The target is a four-helix bundle copper-binding protein from Alkalibacterium.

Target sequence: MTAKAEKLMDAVYACVGACNHCYEACLQEEAIDMLRACIRSNKDCADICTNVLAYKGREEFLDYDLVKLCENSCQACAKDCEEHEDMEHCQKCAKACNDCAEACHDYINA

Starting minibinder sequence: DIREENKKILLKMMRRQREKAEEVLKEYFSEDDEDEKAAFLRGFTFMADIMIPYLEKNGDDDFYSFAIAFLRLQREFDPVVEKLEKEEQ

A model of the two together, with the target as the first chain:
Amino acid sequence: MTAKAEKLMDAVYACVGACNHCYEACLQEEAIDMLRACIRSNKDCADICTNVLAYKGREEFLDYDLVKLCENSCQACAKDCEEHEDMEHCQKCAKACNDCAEACHDYINA
Amino acid sequence: DIREENKKILLKMMRRQREKAEEVLKEYFSEDDEDEKAAFLRGFTFMADIMIPYLEKNGDDDFYSFAIAFLRLQREFDPVVEKLEKEEQ
Repeated sequence: MTAKAEKLMDAVYACVGACNHCYEACLQEEAIDMLRACIRSNKDCADICTNVLAYKGREEFLDYDLVKLCENSCQACAKDCEEHEDMEHCQKCAKACNDCAEACHDYINA
Repeated sequence: DIREENKKILLKMMRRQREKAEEVLKEYFSEDDEDEKAAFLRGFTFMADIMIPYLEKNGDDDFYSFAIAFLRLQREFDPVVEKLEKEEQ
């Protein structure tokens, strides 16, 4: 696995974990109605990232269009999570998603 | 607009994979072949032919559901094609 692919997969792996954690934490909040976009984005982003992660060790078959979809999905999720400045799990998820989007961008353009 | 770009990317991937499925069906199977791989590929093209026009006309709320379903089918698709191509060697 190349250094470029390793950076991508590390960021994608971290993003899946952060999105799954944030998803579950959001469902425990009393203000769940305000978190619907974040909840939906966390699930969708984690699912897309999981599909990228399935190519770990087989990166020569990784479709750049899938990586772009992952980049865009992470950017959208980060924006949804950033709106909740008072919720640590949302801010941690936003950071992981922004890091993942950057890794996706770098992978496509390297 | 990120949502519109993602929709275009997904449609591009679905069309490309639908075209590949048709090519594989024509190359490796007769039209009435009952092999389980052929059945999967025919089912994939049938669903793609329904879903692509629907997604083109409808809003973004259906996008991620379609994306997840398609990507999971693609993961099943890739091993099927790889095995068939190796058997030709």

All structures and binding effects described here are computed, and however plausible, none has been measured.

The first variant, I9F+Y64L+R75I, comes out behind the starting design in the prediction. In that baseline, binder Ile9 rests against target Asp65, Lys68 and Leu69, Tyr64 hydrogen-bonds to target Ser73, and Arg75 lies along target Asn51 and Ala54. The variant has no reliable placement, so no single substitution can be blamed.

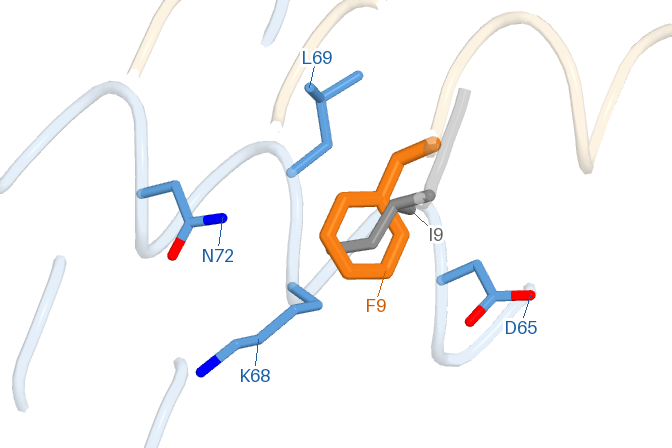
I9F near target Asp65, Lys68, Leu69 and Asn72, with the old side chain gray, the new one orange and target residues blue. Each close-up shows one of several predicted models, with close polar atoms joined by dashes; only those that persist from model to model count as bonds in the text.

With E5S+I9M+L71H, predicted affinity falls sharply and the binding mode becomes uncertain. Serine cannot reproduce binder Glu5's salt bridge to target Lys68. Flexible methionine replaces the branched Ile9, and polar histidine replaces Leu71, which sat against target Asn51 and Leu66, so hydrophobic packing may suffer on both binder helices.

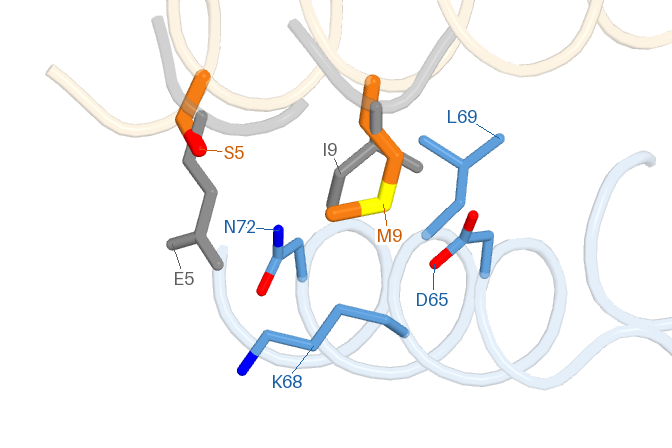
I9M and E5S beside target Asp65, Lys68, Leu69 and Asn72.

N6T+Y64K+L71Y is expected to be a much weaker binder, with no dependable docked structure. Binder Asn6 had touched target Leu69 and hydrogen-bonded to target Asn72, which the shorter threonine may not reach. Tyrosine may also be too bulky for Leu71's place.

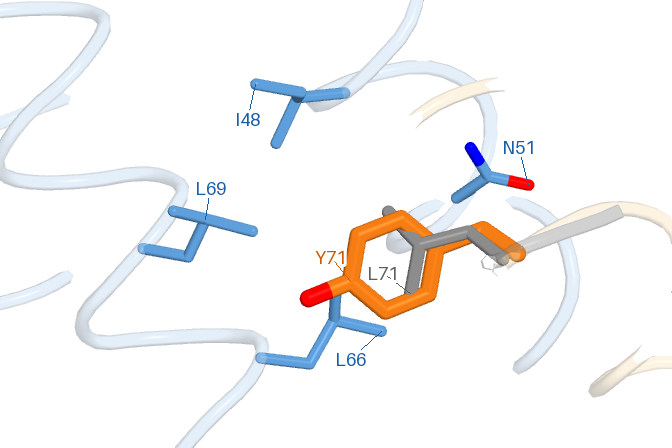
L71Y among target Ile48, Asn51, Leu66 and Leu69.

I2Q+R16Y+Y64H leaves predicted affinity about level. Binder Gln2 adds a hydrogen bond to target Gln75, and His64 bonds to target Asp44 and Asp47 instead of Ser73. Binder Arg16's salt bridges to target Asp63 and Asp65 disappear, as does Glu5's, so gains and losses may cancel.

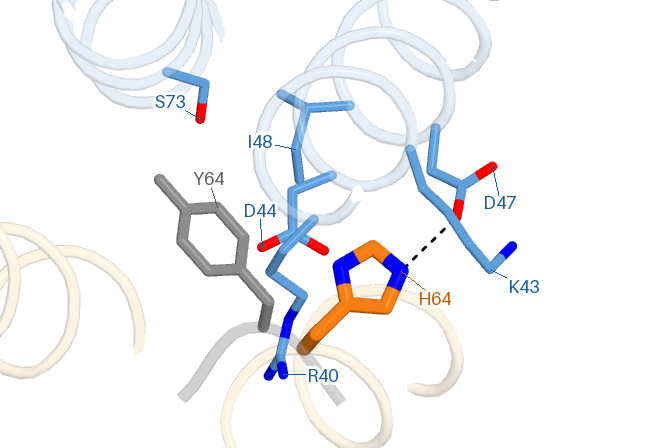
Y64H with target Asp44, Asp47, Ile48 and Ser73.

The modelled interface deteriorates with I2R+K12H+Y64K. Binder Lys64 forms a salt bridge with target Asp44 but sits near target Arg40, while binder Arg2 approaches target Lys68. His12 loses the salt bridge Lys12 made with target Asp65. Crowding positive charges together is a plausible cost.

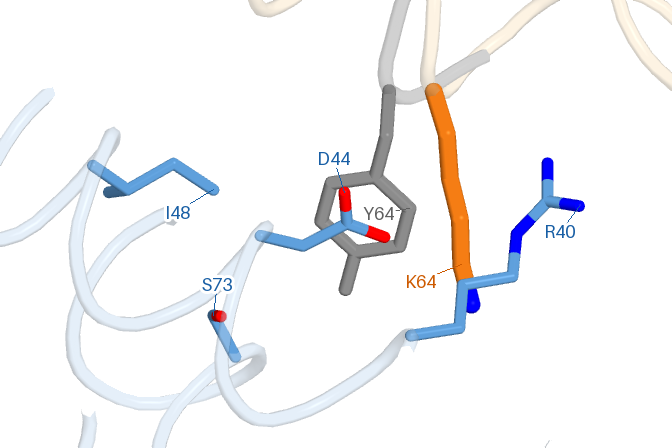
Y64K with target Arg40, Asp44, Ile48 and Ser73.

I2Q+Y64F+A67M is computed to be roughly neutral. Binder Gln2 bonds to the backbone of target Asn72. Phe64 keeps tyrosine's packing on target Asp44 and Ile48 without the bond to Ser73, and Met67 reaches target Ile48 and Leu69, extending alanine's marginal contact. With polar contacts also lost at binder Glu5 and Asp78, the added packing brings no net gain.

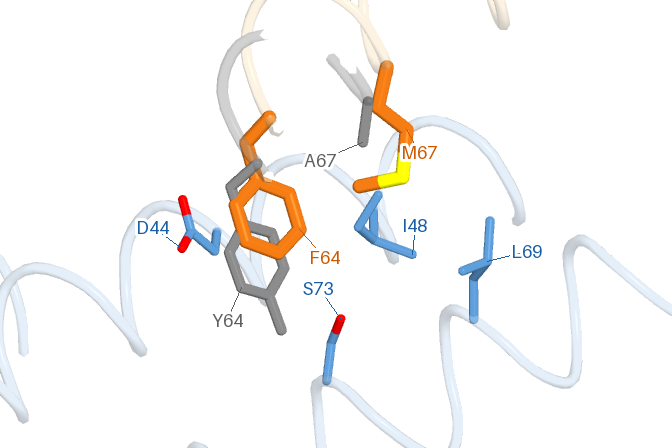
Y64F and A67M against target Asp44, Ile48, Leu69 and Ser73.

The prediction hardly moves for I2V+R16L+D78E. Binder Val2 touches target Asn72 as isoleucine did, Leu16 gives up arginine's salt bridges, and Glu78 loses aspartate's hydrogen bond to target Tyr55. These polar contacts seem dispensable here, perhaps because water competes for them.

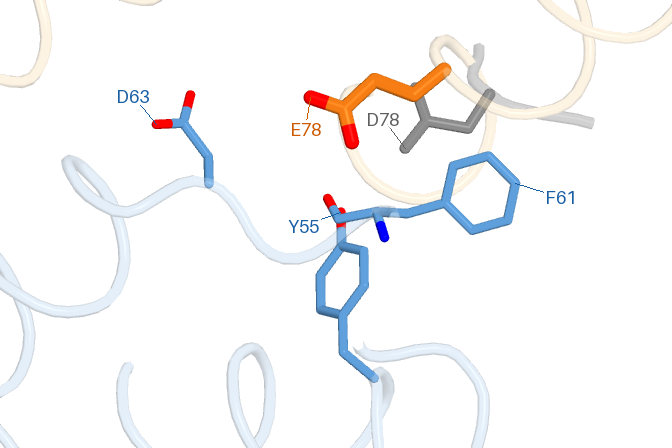
D78E near target Tyr55, Phe61 and Asp63.

R16Q+F63W+R75L also draws level in the prediction. Binder Gln16 only grazes target Asp65, and Trp63 finds no lasting contact. Leu75 trades arginine's contact with target Asn51 for Tyr55, keeps Ala54, and bonds through its backbone to target Arg58. Position 75 apparently can do without a charge in this setting.

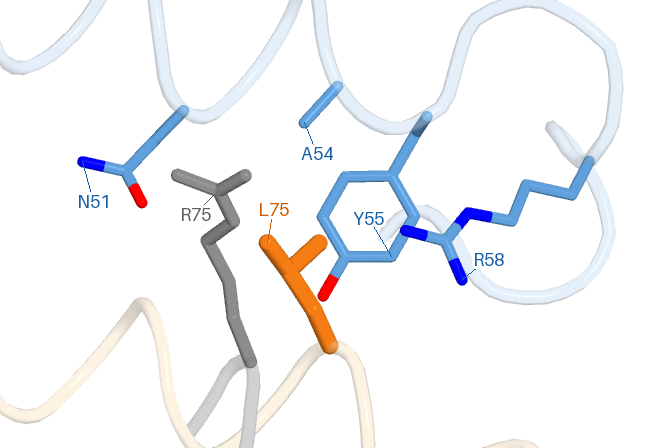
R75L with target Asn51, Ala54, Tyr55 and Arg58.

E5A+N6D+L71R is computed to be highly unfavorable and yields no trustworthy complex. It removes binder Glu5's salt bridge, turns the Asn6 amide into an acid that cannot donate a hydrogen bond, and puts a charge where Leu71 met target Leu66. Burying either new charge could be costly.

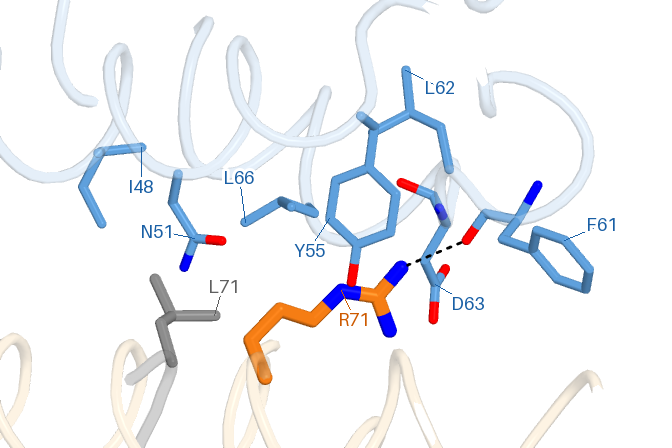
L71R surrounded by target Ile48, Asn51, Tyr55, Phe61 and Leu66.

Predicted affinity rises with Y64S+S65Q+E82D. The small binder Ser64 hydrogen-bonds to target Asp44, abandoning tyrosine's contacts with Ile48 and Ser73, while Gln65 makes no stable contact. Asp82 loses the salt bridge to target Arg58 and nears target Glu60, but both it and binder Asp78 now lie against target Phe61. The helix may seat better, though no substitution is isolated. All three enter the baseline.

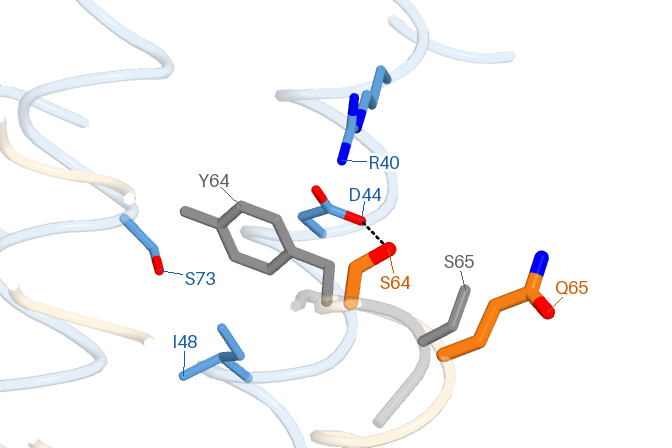
Y64S and S65Q near target Arg40, Asp44, Ile48 and Ser73.

Against this new baseline, S64F+D78S+P79R is expected to be a weaker binder. Binder Phe64 regains contact with target Ile48 but cannot hydrogen-bond to target Asp44. Ser78 lets go of target Phe61, and Arg79 brings a positive charge close to target Arg58, which probably repels it.

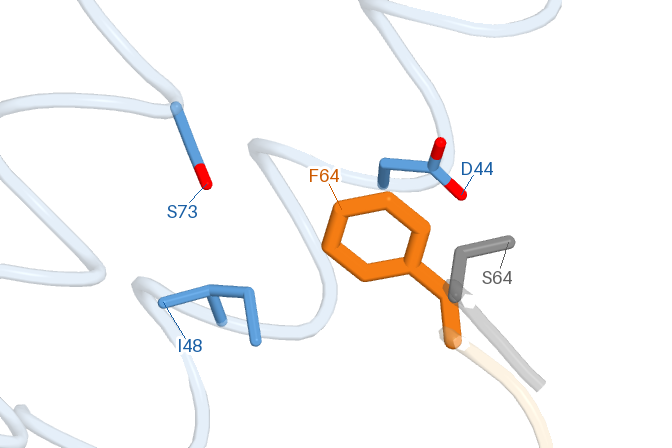
S64F with target Asp44, Ile48 and Ser73.

R75E+P79R+E85I comes out behind in the prediction. Binder Glu75 only brushes target Ala54, where arginine had packed, and forms no salt bridge with target Arg58. Binder Arg79 again sits beside Arg58, making repulsion a shared suspect. Position 85 stays clear of the target with either side chain.

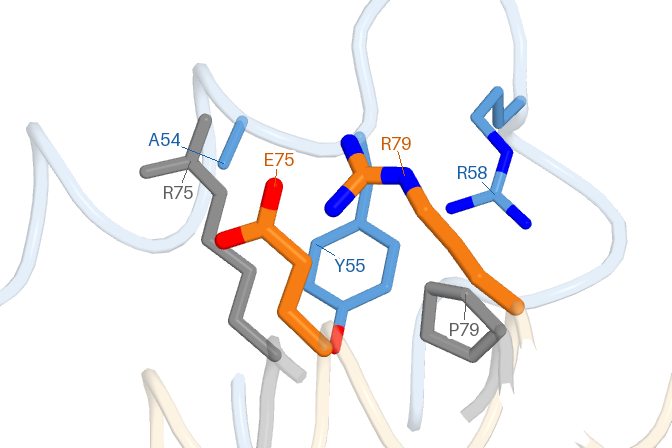
R75E and P79R beside target Ala54, Tyr55 and Arg58.

With K12Y+Q74N+D82L, the modelled interface improves. Binder Leu82 keeps the contact with target Phe61 and removes an acid from beside target Glu60, a likely benefit. Tyr12 rests on target Asp65 without lysine's salt bridge, and Asn74 remains peripheral. Elsewhere, binder Pro79 meets Phe61, Glu76 pairs with target Arg58, and Leu71 shifts from target Asn51 to Leu69. The three substitutions share the credit and join the baseline.

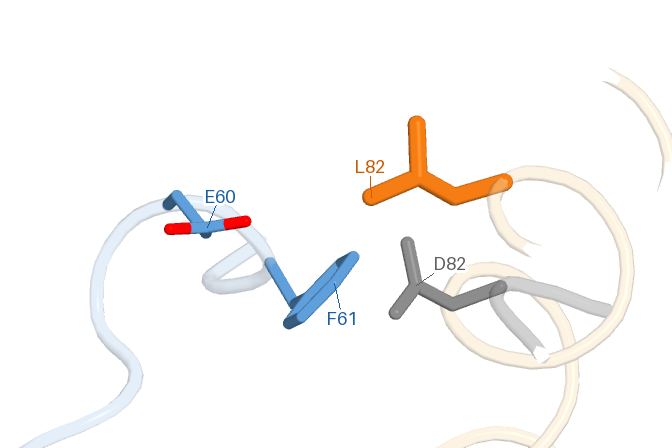
D82L next to target Glu60 and Phe61.

Predicted affinity falls steeply from that baseline with E5S+I9M+R72E, and no clear binding mode emerges. Binder Glu5 and Arg72 had only glancing contacts, whereas Ile9 was seated on target Asp65, Lys68 and Leu69. Methionine at position 9 is therefore the likeliest culprit, although it has only appeared alongside E5S.

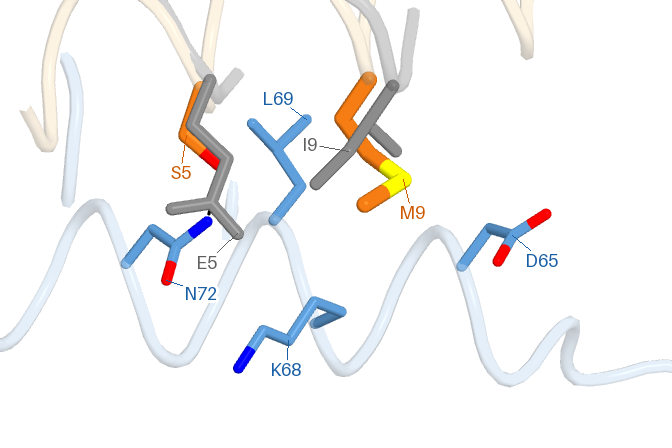
I9M and E5S with target Asp65, Lys68, Leu69 and Asn72.

E5N+N6F+S64Q lands far behind in the prediction, its placement unresolved. In the baseline, binder Asn6 hydrogen-bonds to both Asn72 and Ser73 of the target, which a phenyl ring cannot do. Glutamine may also be too long to reproduce binder Ser64's bond to target Asp44.

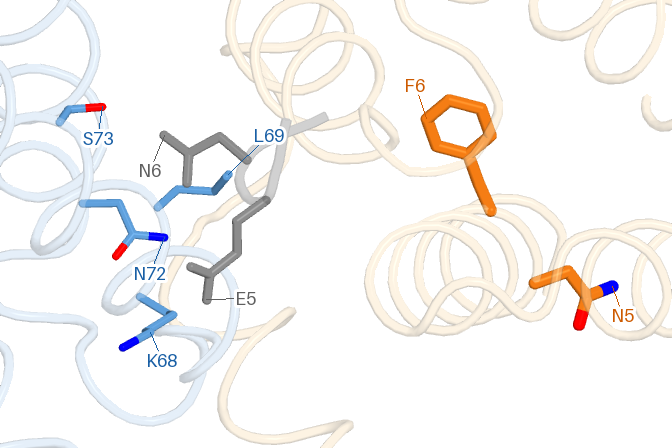
N6F and E5N, laid onto the baseline pose, near target Lys68, Leu69, Asn72 and Ser73.

The modelled interface deteriorates badly with R3Y+N6Q+R75L, leaving the docking in doubt. Binder Arg3 had bonded to target Ser41 and formed a salt bridge with target Asp80, a charge pairing that tyrosine cannot make. Gln6 keeps the amide on a longer side chain, which may misplace it. R75L appeared in a neutral variant earlier, so it is less suspect.

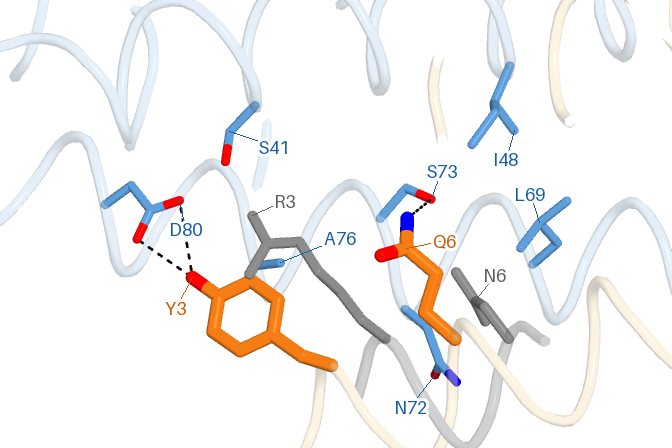
N6Q and R3Y with target Ser41, Leu69, Asn72, Ser73 and Asp80.

N6F+N74I+L82R is expected to be a far weaker binder and cannot be placed reliably. It again removes binder Asn6's hydrogen bonds, and it swaps Leu82 for a charged side chain at target Phe61. Binder Asn74 had scarcely reached target Tyr55, so its replacement probably matters less.

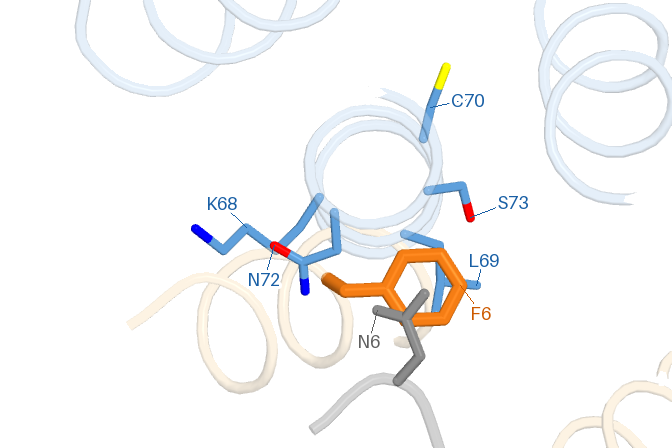
N6F, laid onto the baseline pose, near target Lys68, Leu69, Asn72 and Ser73.

L10I+Y12S+R16L is computed to be strongly unfavorable, with no credible complex. Binder Tyr12 and Arg16 both engaged target Asp65, while Leu10 only skimmed target Leu69. Earlier neutral variants that replaced Arg16 still had Lys12, so losing both partners of Asp65 may be the problem, though L10I could contribute.

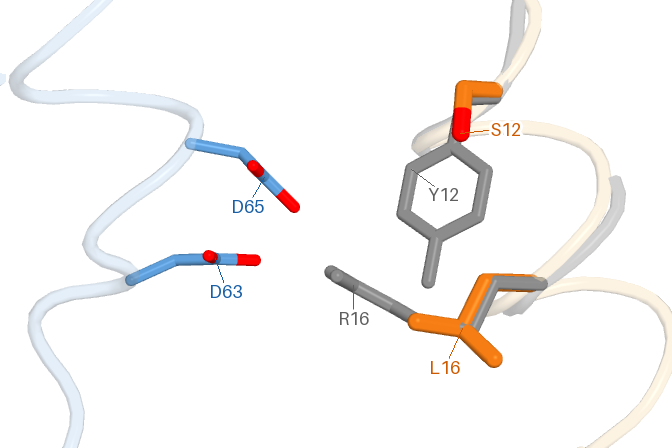
R16L and Y12S, laid onto the baseline pose, beside target Asp63 and Asp65.

The best design overall carries K12Y+Y64S+S65Q+Q74N+E82L, with position 82 reaching leucine by way of aspartate. It comes out far ahead of the start in the prediction, and its interface is modelled with confidence.

Final sequence: DIREENKKILLYMMRRQREKAEEVLKEYFSEDDEDEKAAFLRGFTFMADIMIPYLEKNGDDDFSQFAIAFLRLNREFDPVVLKLEKEEQ

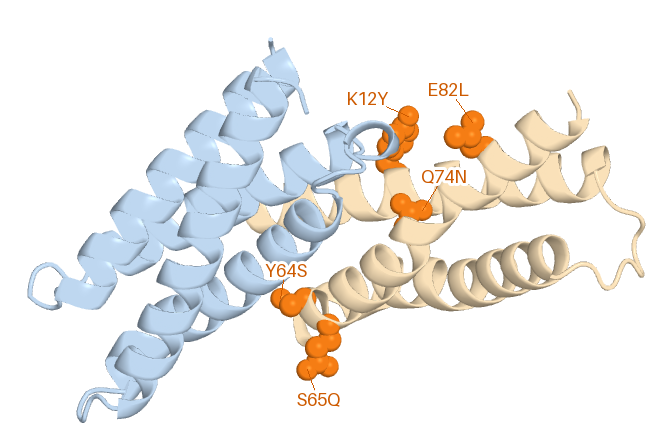
The final complex, with the target pale blue, the binder pale orange and side chains that differ from the start as orange spheres.

The predictions favor a binder that covers target Leu66 and Leu69 with aliphatic side chains, Ile9 and Leu71, joined by the untested Met13, and keeps the short amide of Asn6 against target Asn72 and Ser73. Every variant altering binder position 6, 9 or 71 loses its defined binding mode, although each also carries other substitutions.

Around this core, the predictions favor a small hydrogen-bonding residue at binder position 64 facing target Asp44, and nonpolar Pro79 and Leu82 on target Phe61. Target Asp65 appears to want at least one long partner at binder position 12 or 16, while binder Arg3 and Glu76 offer complementary charges to target Asp80 and Arg58. Individual salt bridges often seem expendable. The changes to avoid are added positive charge at binder positions 2, 64 and 79, near target Lys68, Arg40 and Arg58 respectively, polar or bulky replacements for Leu71, and any change in the length or chemistry of Asn6.